# Mutating a minibinder against a Novosphingobium phage tail assembly protein

The target was a phage tail assembly protein from Novosphingobium, possibly a single domain of it.

Target sequence: MSRIFATHSLKYPLVRETRDAEGNEREEELKPAGFSVILRRPRGKDMRIMDRFEGQEIGGSIALIARISNLTEEETELLDAEDLGELGNVLGGSAAAGRGIGLTA

Starting binder: MSKARLRKVKKKIKRQPALFGAIAFWVFLPAFREDGFEEARRIYFNLKKEHKAFMKRRARREGGLDDENN

Predicted starting complex, target first:
């Protein structure tokens, strides 16, 4: 049984720039706009990353989302700022509403 | 959570308002560990309230260009 903690539909396509053997930059769409990012409930093990990202709020959010979502770490790092912010809103709103996020008790 | 740290966070949010959610969430976590759930919740909602007011003022300023003017 998959437990969906929250979802977010991407506002912008998730794209990656690559460099071919000739040095030309290419853009590859990894996920389309409208793609459903699914976040599972974080566990205490997932939250260990807090020790690595103290004071690094954006990096910590990226690392957590990569661990608990259906995106890879690379894809999470490539999110548009508005989409990253909204994923953060979903997590923060859930946590502040009292839905557990894998912290003590 | 220290006042200096919270002040720094508020500045980060104003510089990158689209990232409010990512920043505020990562403030909630250490506040929870340091001060407990109720204080973390209070901090988070205070940041959210201030951010909403900030974005409303910013939108009105930009929307003032849409207001007719004499």
């Amino acid at each position: 049984m998959s437990r969906i903690f929250a979802t977010h539909s991407l506002k912008y396509p998730l794209v990656r720039e690559t460099r071919d053997a000739e040095g030309n930059e290419r853009e590859e769409e990894l996920k389309p706009a409208g793609f459903s990012v699914i976040l599972r409930r974080p566990r205490g093990k997932d939250m260990r990353i807090m020790d690595r990202f103290e004071g690094q709020e954006i990096g910590g959010s990226i690392a957590l989302i990569a661990r608990i979502s259906n995106l890879t770490e690379e894809e999470t790092e490539l999110l548009d700022a508005e989409d990253l912010g909204e994923l953060g809103n979903v997590l923060g709103g859930s946590a502040a509403a009292g839905r557990g996020i894998g912290l003590t008790a | 959570m220290s006042k200096a740290r919270l002040r720094k966070v508020k500045k980060k949010i104003k510089r990158q308002p689209a990232l409010f959610g990512a920043i505020a969430f990562w403030v909630f976590l250490p506040a929870f560990r340091e001060d407990g759930f109720e204080e973390a919740r209070r901090i988070y909602f205070n940041l959210k309230k201030e951010h909403k007011a900030f974005m409303k003022r910013r939108a009105r300023r930009e929307g003032g260009l849409d207001d007719e003017n004499n």

All structures and binding outcomes here are computed predictions, with no affinity measurements behind them.

## 1. A22->R + F45->L

A22, in the binder's second helix, made a backbone hydrogen bond to target S61, while F45, in the third helix, rested on target A96. Together the mutations were predicted to weaken binding severely, and the starting design remained the lead.

The variant could not be placed reliably on the target. Arginine may have been too long for a site where the binder's backbone came so close, although the loss of the F45 ring could also have mattered.

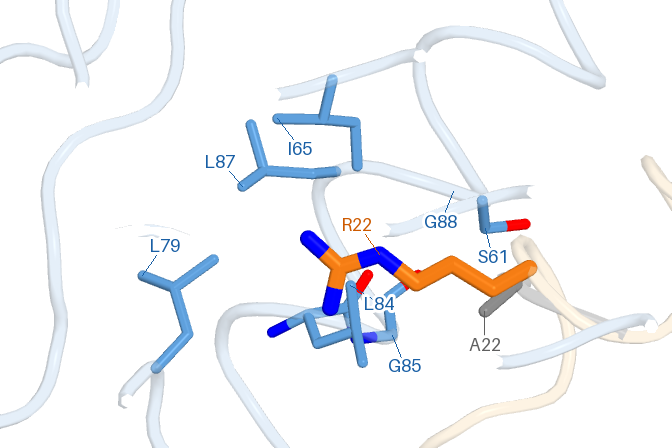
A22->R laid onto the earlier design's pose near target S61, L84 and G88, with the old side chain gray, the new one orange and target residues blue. The close-ups each come from a single predicted structure, whose polar contacts are dashed; the description keeps to bonds found in a majority of the models.

## 2. V9->I

V9, in the binder's first helix, only grazed target E57. Isoleucine made for a better predicted binder, and this design became the current lead.

I9 was just as marginal a contact, so its own packing did not explain the gain. Elsewhere, binder F25 reached target M50, and binder W26 traded some packing for hydrogen bonds to target E57 and S61. The extra carbon may have subtly changed how the helices sat.

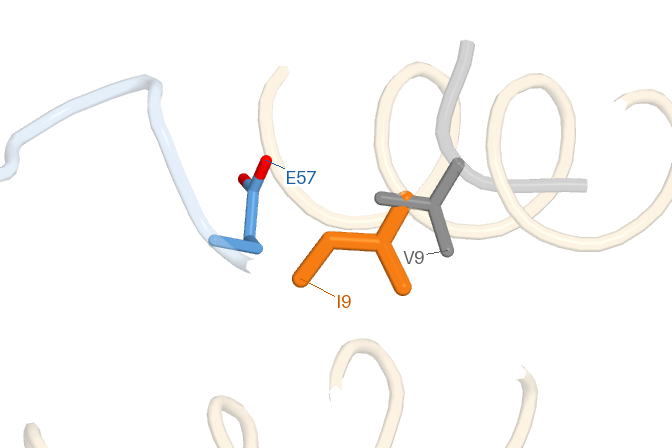
V9->I beside target E57.

## 3. R7->K + F32->E

Binder R7, in the first helix, had no lasting contact with the target, whereas F32, in the second, lay against target M47 and I101. The modelled interaction got stronger, and both mutations were carried forward.

Neither new side chain held a steady contact. Binder F37 gained target A95, but binder R33 lost its salt bridge to target D51. These changes offered no clear explanation, and neither mutation could be credited alone.

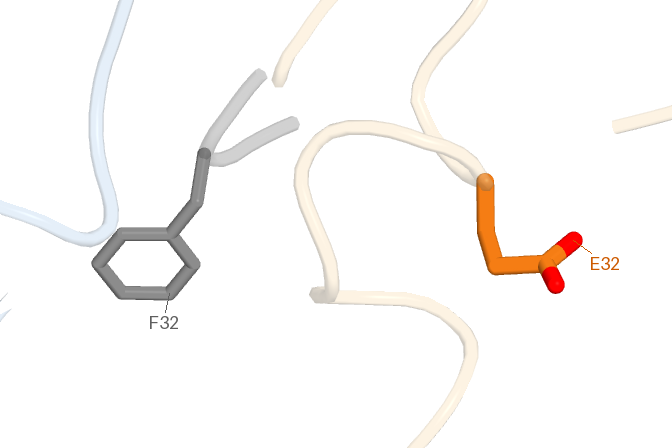
F32->E, with the old binder laid onto the new pose and no target residue close enough to draw.

## 4. I23->Y

I23, in the binder's second helix, packed against target E57 and I58. Tyrosine was computed to be strongly unfavorable and was not kept.

The ring touched the same residues, but the surrounding interface shifted. Binder R5 lost a salt bridge to target E57, G21 a backbone hydrogen bond to target N89, and F25 its contact with target M50, while W26 and R33 gained contacts. The larger side chain may have nudged the helix, though this mixed exchange hardly accounted for the size of the penalty.

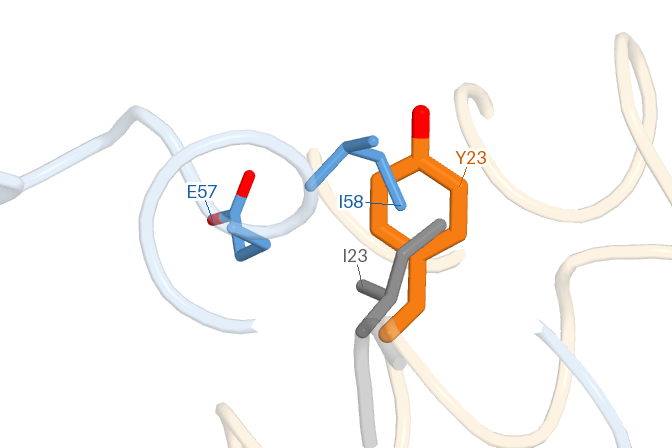
I23->Y with target E57 and I58.

## 5. F25->Y + R33->G

Binder F25 sat among target M47, M50, L64, L91 and G92. Farther along the same helix, R33 hydrogen-bonded to the backbone of target L103. This design was a far poorer predicted binder, and the lead stayed as it was.

No dependable binding mode emerged. A hydroxyl would be costly to bury in such nonpolar surroundings, and glycine both removes a side chain and loosens a helix, so either mutation could have been responsible.

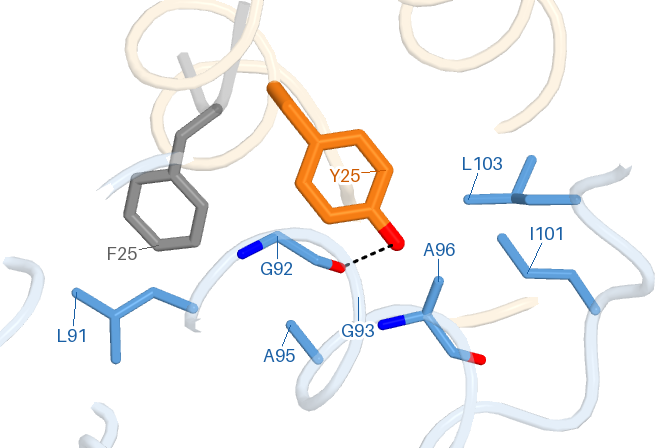
F25->Y near target L91, G92, A95 and I101.

## 6. K48->V

K48, in the binder's third helix, made no persistent contact with the target. Valine there was predicted to be very harmful and was discarded.

V48 also stayed clear of the target, yet binder R5 lost its salt bridge to target E57 and binder F37 left target A95. The effect was presumably indirect, perhaps because beta-branched valine suits a helix less well than lysine does.

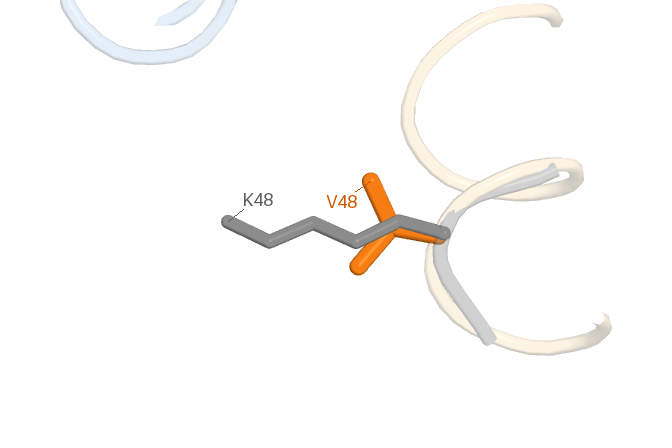
K48->V, with no target residue near enough to be shown.

## 7. I23->Y + P30->V

Both positions lay in the binder's second helix, I23 against target E57 and I58, and P30 without a steady target contact. The pair was predicted to strengthen binding and gave the new lead.

Y23 kept the same partners, and V30 now packed on target M50. Binder I9, F25 and W26 gained packing on target E57, G88 and I49, respectively, although the contacts lost in design 4 were lost again. Since tyrosine alone had fared badly on the same lead, P30->V made the difference in this background. Valine probably helped by offering the methionine a nonpolar partner and restoring the backbone NH that proline lacks.

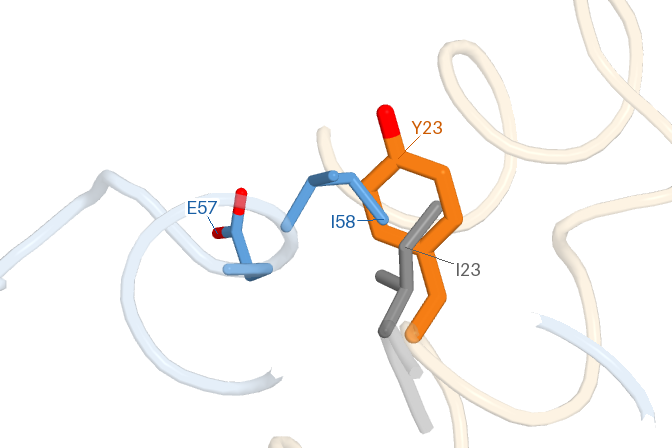
I23->Y alongside target E57 and I58.

## 8. G21->T + E32->W

Binder G21 skimmed target G85, G88 and N89. In the current lead, binder E32 lay along the target's G100 to G102 loop, hydrogen-bonding to the backbone of I101 and G102. The modelled interaction got much weaker, and neither mutation was retained.

The complex was too uncertain to assign contacts. Target glycines let a partner approach very closely, which may have left no room for threonine at 21. Tryptophan could also have disturbed the loop.

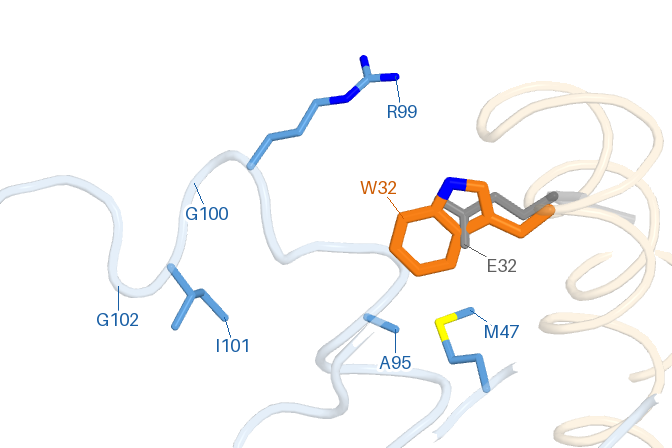
E32->W near target M47 and the R99 to G102 loop.

## 9. Y44->H

Y44, in the binder's third helix, covered target G92, G93 and A96 and hydrogen-bonded to the G93 backbone. Histidine was predicted to be harmless, but with no clear gain it did not displace the lead.

H44 touched only target G92. Binder R41 also lost its hydrogen bond to target A96, and binder F45 its packing there. Evidently these contacts were dispensable, at least with a smaller ring still in place.

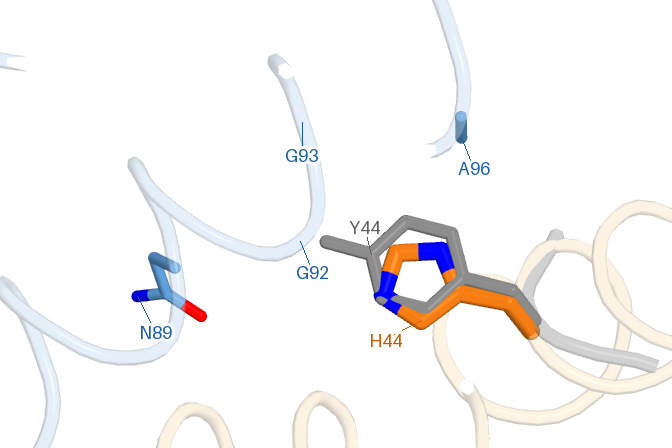
Y44->H facing target N89, G92, G93 and A96.

## 10. W26->Q + F37->Q

Binder W26 was nested among target I49, M50, F53, E57, G60 and S61, while binder F37 lay over target A96 and G98 to G100. The double mutation was computed to be unfavorable and was dropped.

Q26 hydrogen-bonded to target S61 and touched E57 and G60, but no longer reached the hydrophobic I49, M50 and F53. Q37 retained only target R99, adding a hydrogen bond to its backbone. The new polar bonds apparently did not repay the lost aromatic packing, though the cost could not be divided between the sites.

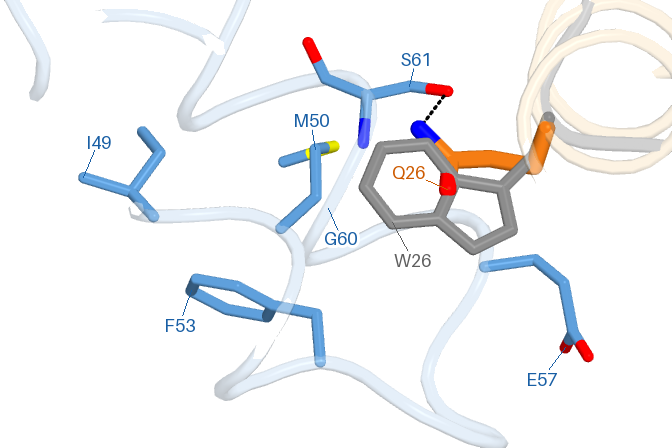
W26->Q among target I49, M50, F53, E57, G60 and S61.

## 11. L19->V + F25->L

L19, in the loop before the binder's second helix, touched target I58, A81 and L84. Binder F25 contacted target L64, G88, L91 and G92. The result was a much poorer predicted binder, leaving the lead unchanged.

V19 fell short of target L84, which binder A22 picked up, and L25 lost target L64 and G92. Binder F28 and E32 also slipped from target G100. Both replacements were hydrophobic but smaller, suggesting that reach mattered along with chemistry.

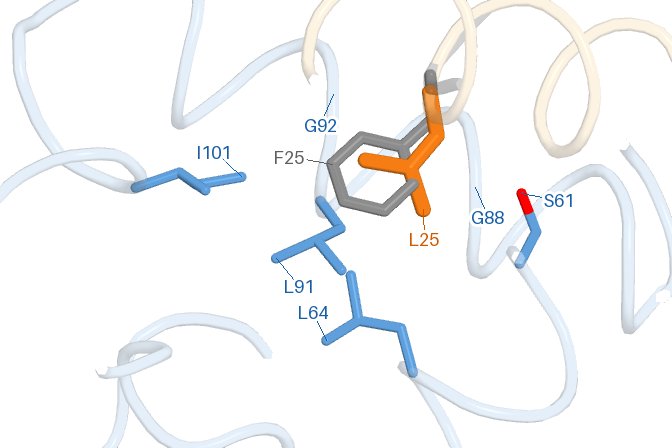
F25->L near target L64, G88, L91 and G92.

## 12. E32->Y

Binder E32 ran along target G100 to G102, with hydrogen bonds to that loop's backbone. Predicted binding was essentially unchanged with tyrosine, and glutamate stayed.

Y32 packed on target I101, L103 and T104 and hydrogen-bonded to T104. The glycine-rich loop seemed able to accommodate quite different side chains. That shifted suspicion in design 8 toward G21->T, although tryptophan is bulkier still.

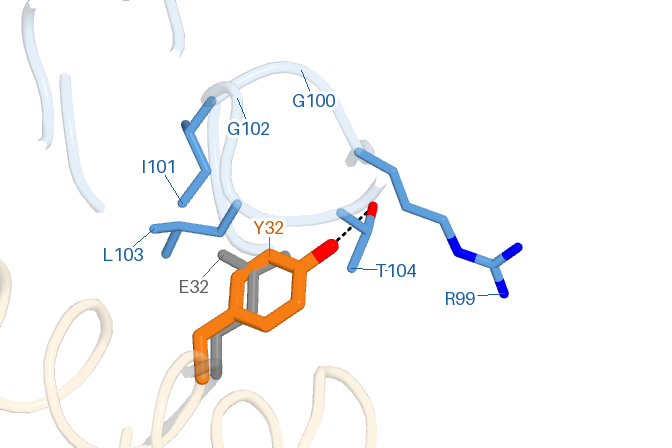
E32->Y along the target loop from R99 to T104.

## 13. I9->K + Y44->T

Binder I9 leaned on target E57, and binder Y44 lay across target G92, G93 and A96. These mutations were predicted to weaken binding sharply and were not adopted.

The model found no convincing placement, despite the chance for lysine to pair with target E57. Lysine may have upset the packing of the first helix, or threonine may have been a worse substitute for the ring at 44 than histidine.

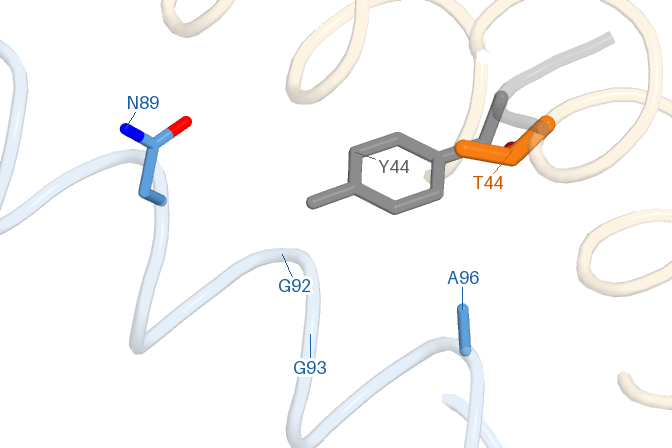
Y44->T laid onto the earlier design's pose near target G92, G93 and A96.

## 14. L29->Q + R41->K

L29, in the binder's second helix, packed on target M47, M50 and I101. R41, in the third, touched target A96 and hydrogen-bonded to its backbone. The pair was computed to be highly unfavorable, so the lead stood.

Q29 lost target I101, K41 lost the hydrogen bond, and binder W26 withdrew from target I49, F53 and G60. Because the R41 bond had vanished without penalty in design 9, a polar amide between the methionines was the likelier cause.

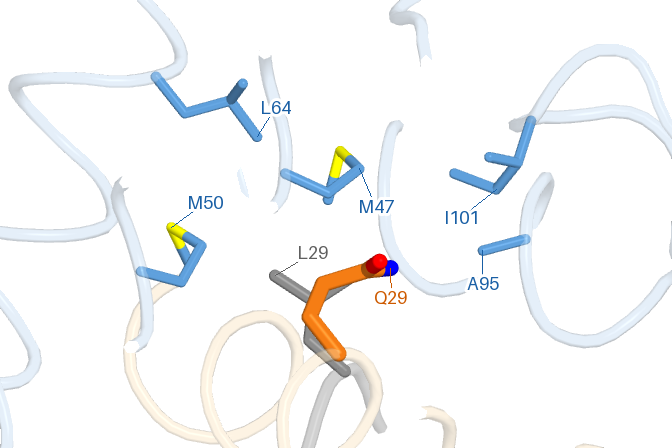
L29->Q among target M47, M50, L64 and I101.

## 15. K12->S

K12, in the binder's first helix, formed a salt bridge with target E57 and a hydrogen bond to the target G55 backbone. Serine made no appreciable difference to the modelled interaction, and lysine was retained.

S12 made no steady contact. The lysine's bonds probably contributed little, as is common for charged interactions that compete with water at an interface edge.

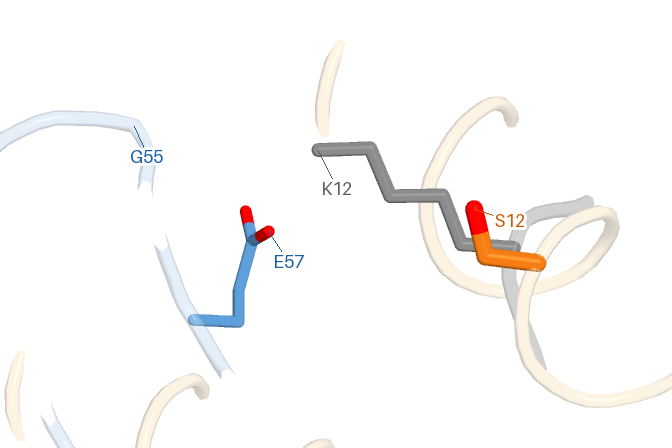
K12->S near target G55 and E57.

## 16. W26->K + Y44->N

Binder W26 filled the site lined by target I49, M50, F53, E57, G60 and S61, and binder Y44 covered target G92, G93 and A96. This combination was predicted to be severely harmful and went no further.

No trustworthy complex was obtained. Putting a charge into the tryptophan's partly hydrophobic site was a plausible cause, but asparagine at 44 may have added to the damage.

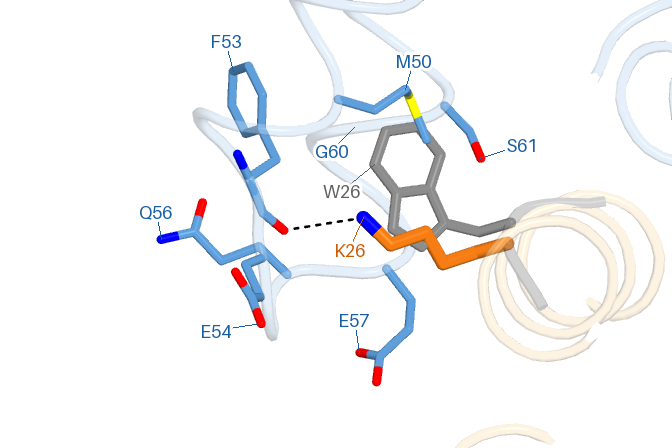
W26->K near target M50, F53, E57 and S61.

## 17. L19->Q

The binder's loop residue L19 rested against target I58, A81 and L84. With glutamine the modelled interaction got weaker, and leucine stayed.

Q19 kept all those contacts and even added a hydrogen bond to the target A81 backbone. That bond presumably failed to offset the cost of stripping water from an amide on a nonpolar patch.

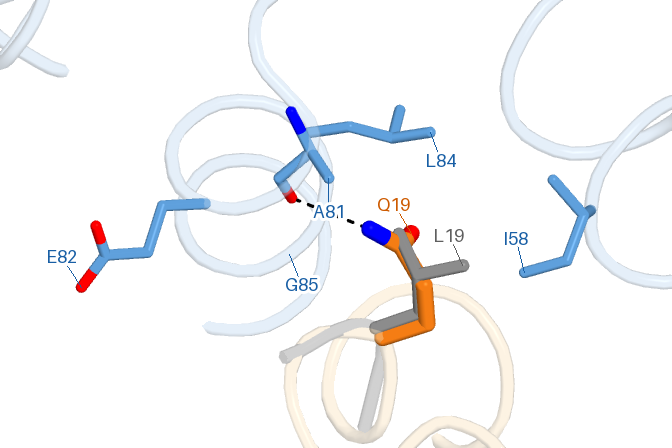
L19->Q against target I58, A81 and L84.

## 18. Y23->L + L29->K

Binder Y23 packed on target E57 and I58, and binder L29 on target M47, M50 and I101. The design was a far poorer predicted binder than the current lead and was set aside.

L23 kept its partners, but K29 lost target I101 and binder W26 lost target I49 and S61. The resemblance to design 14 suggested that position 29 disfavored polar side chains, although neither design tested this alone.

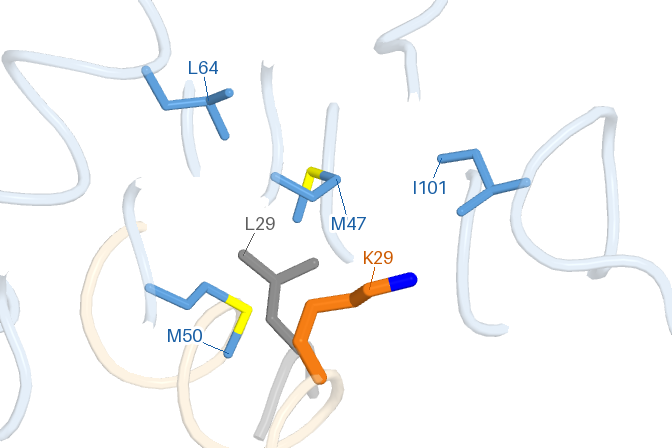
L29->K among target M47, M50, L64 and I101.

## 19. F25->L

Binder F25 spanned target L64, G88, L91 and G92. On its own, leucine was predicted to weaken binding, and it was not kept.

L25 again lost target L64 and G92, and neighboring W26 lost target I49, G60 and S61 while gaining E54. The phenyl ring probably both filled its site and helped seat the tryptophan. The penalty was smaller than in design 11, implying that L19->V had added a cost there.

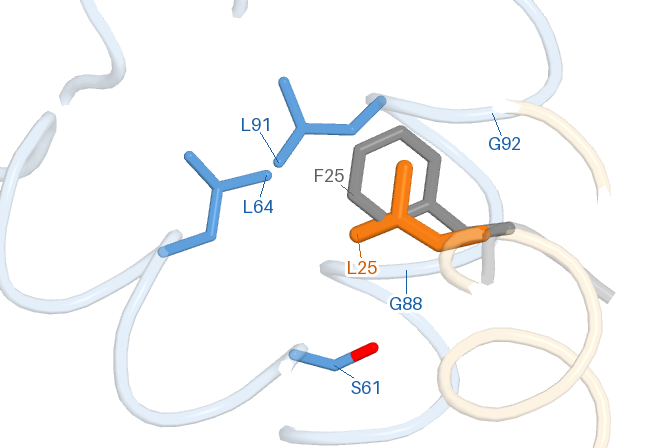
F25->L beside target S61, L64, G88, L91 and G92.

## What the predictions favored

The best design overall was design 7, a far better predicted binder than the start, with a confidently modelled interface. It carried R7->K + V9->I + I23->Y + P30->V + F32->E.

Final binder: MSKARLKKIKKKIKRQPALFGAYAFWVFLVAEREDGFEEARRIYFNLKKEHKAFMKRRARREGGLDDENN

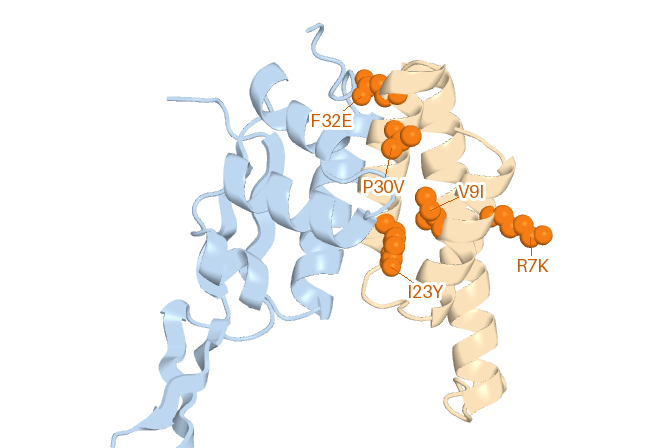
The whole final complex, with the target pale blue, the binder pale orange and side chains that differ from the start as orange spheres.

The predictions favored a hydrophobic face on the binder's second helix and the loop before it. The clearest preferences were leucine at 19, against target I58, A81 and L84, and phenylalanine at 25, between target L64 and L91. Paired mutations also pointed to tryptophan at 26, beside target I49 and F53, and leucine at 29, against target M47 and M50. Valine at 30 added packing on target M50, and tyrosine at 23 was favored only in its company. Isoleucine was preferred to valine at 9.

The periphery was more forgiving. Binder position 32 accepted glutamate or tyrosine, 44 accepted tyrosine or histidine, and the salt bridge from 12 was expendable.

The predictions argued against shrinking the hydrophobic anchors or making them polar, even in exchange for a hydrogen bond. They also disfavored valine at binder position 48, away from the target, and, more tentatively, added bulk at 21 and 22, where the binder's backbone ran close to the target's helices.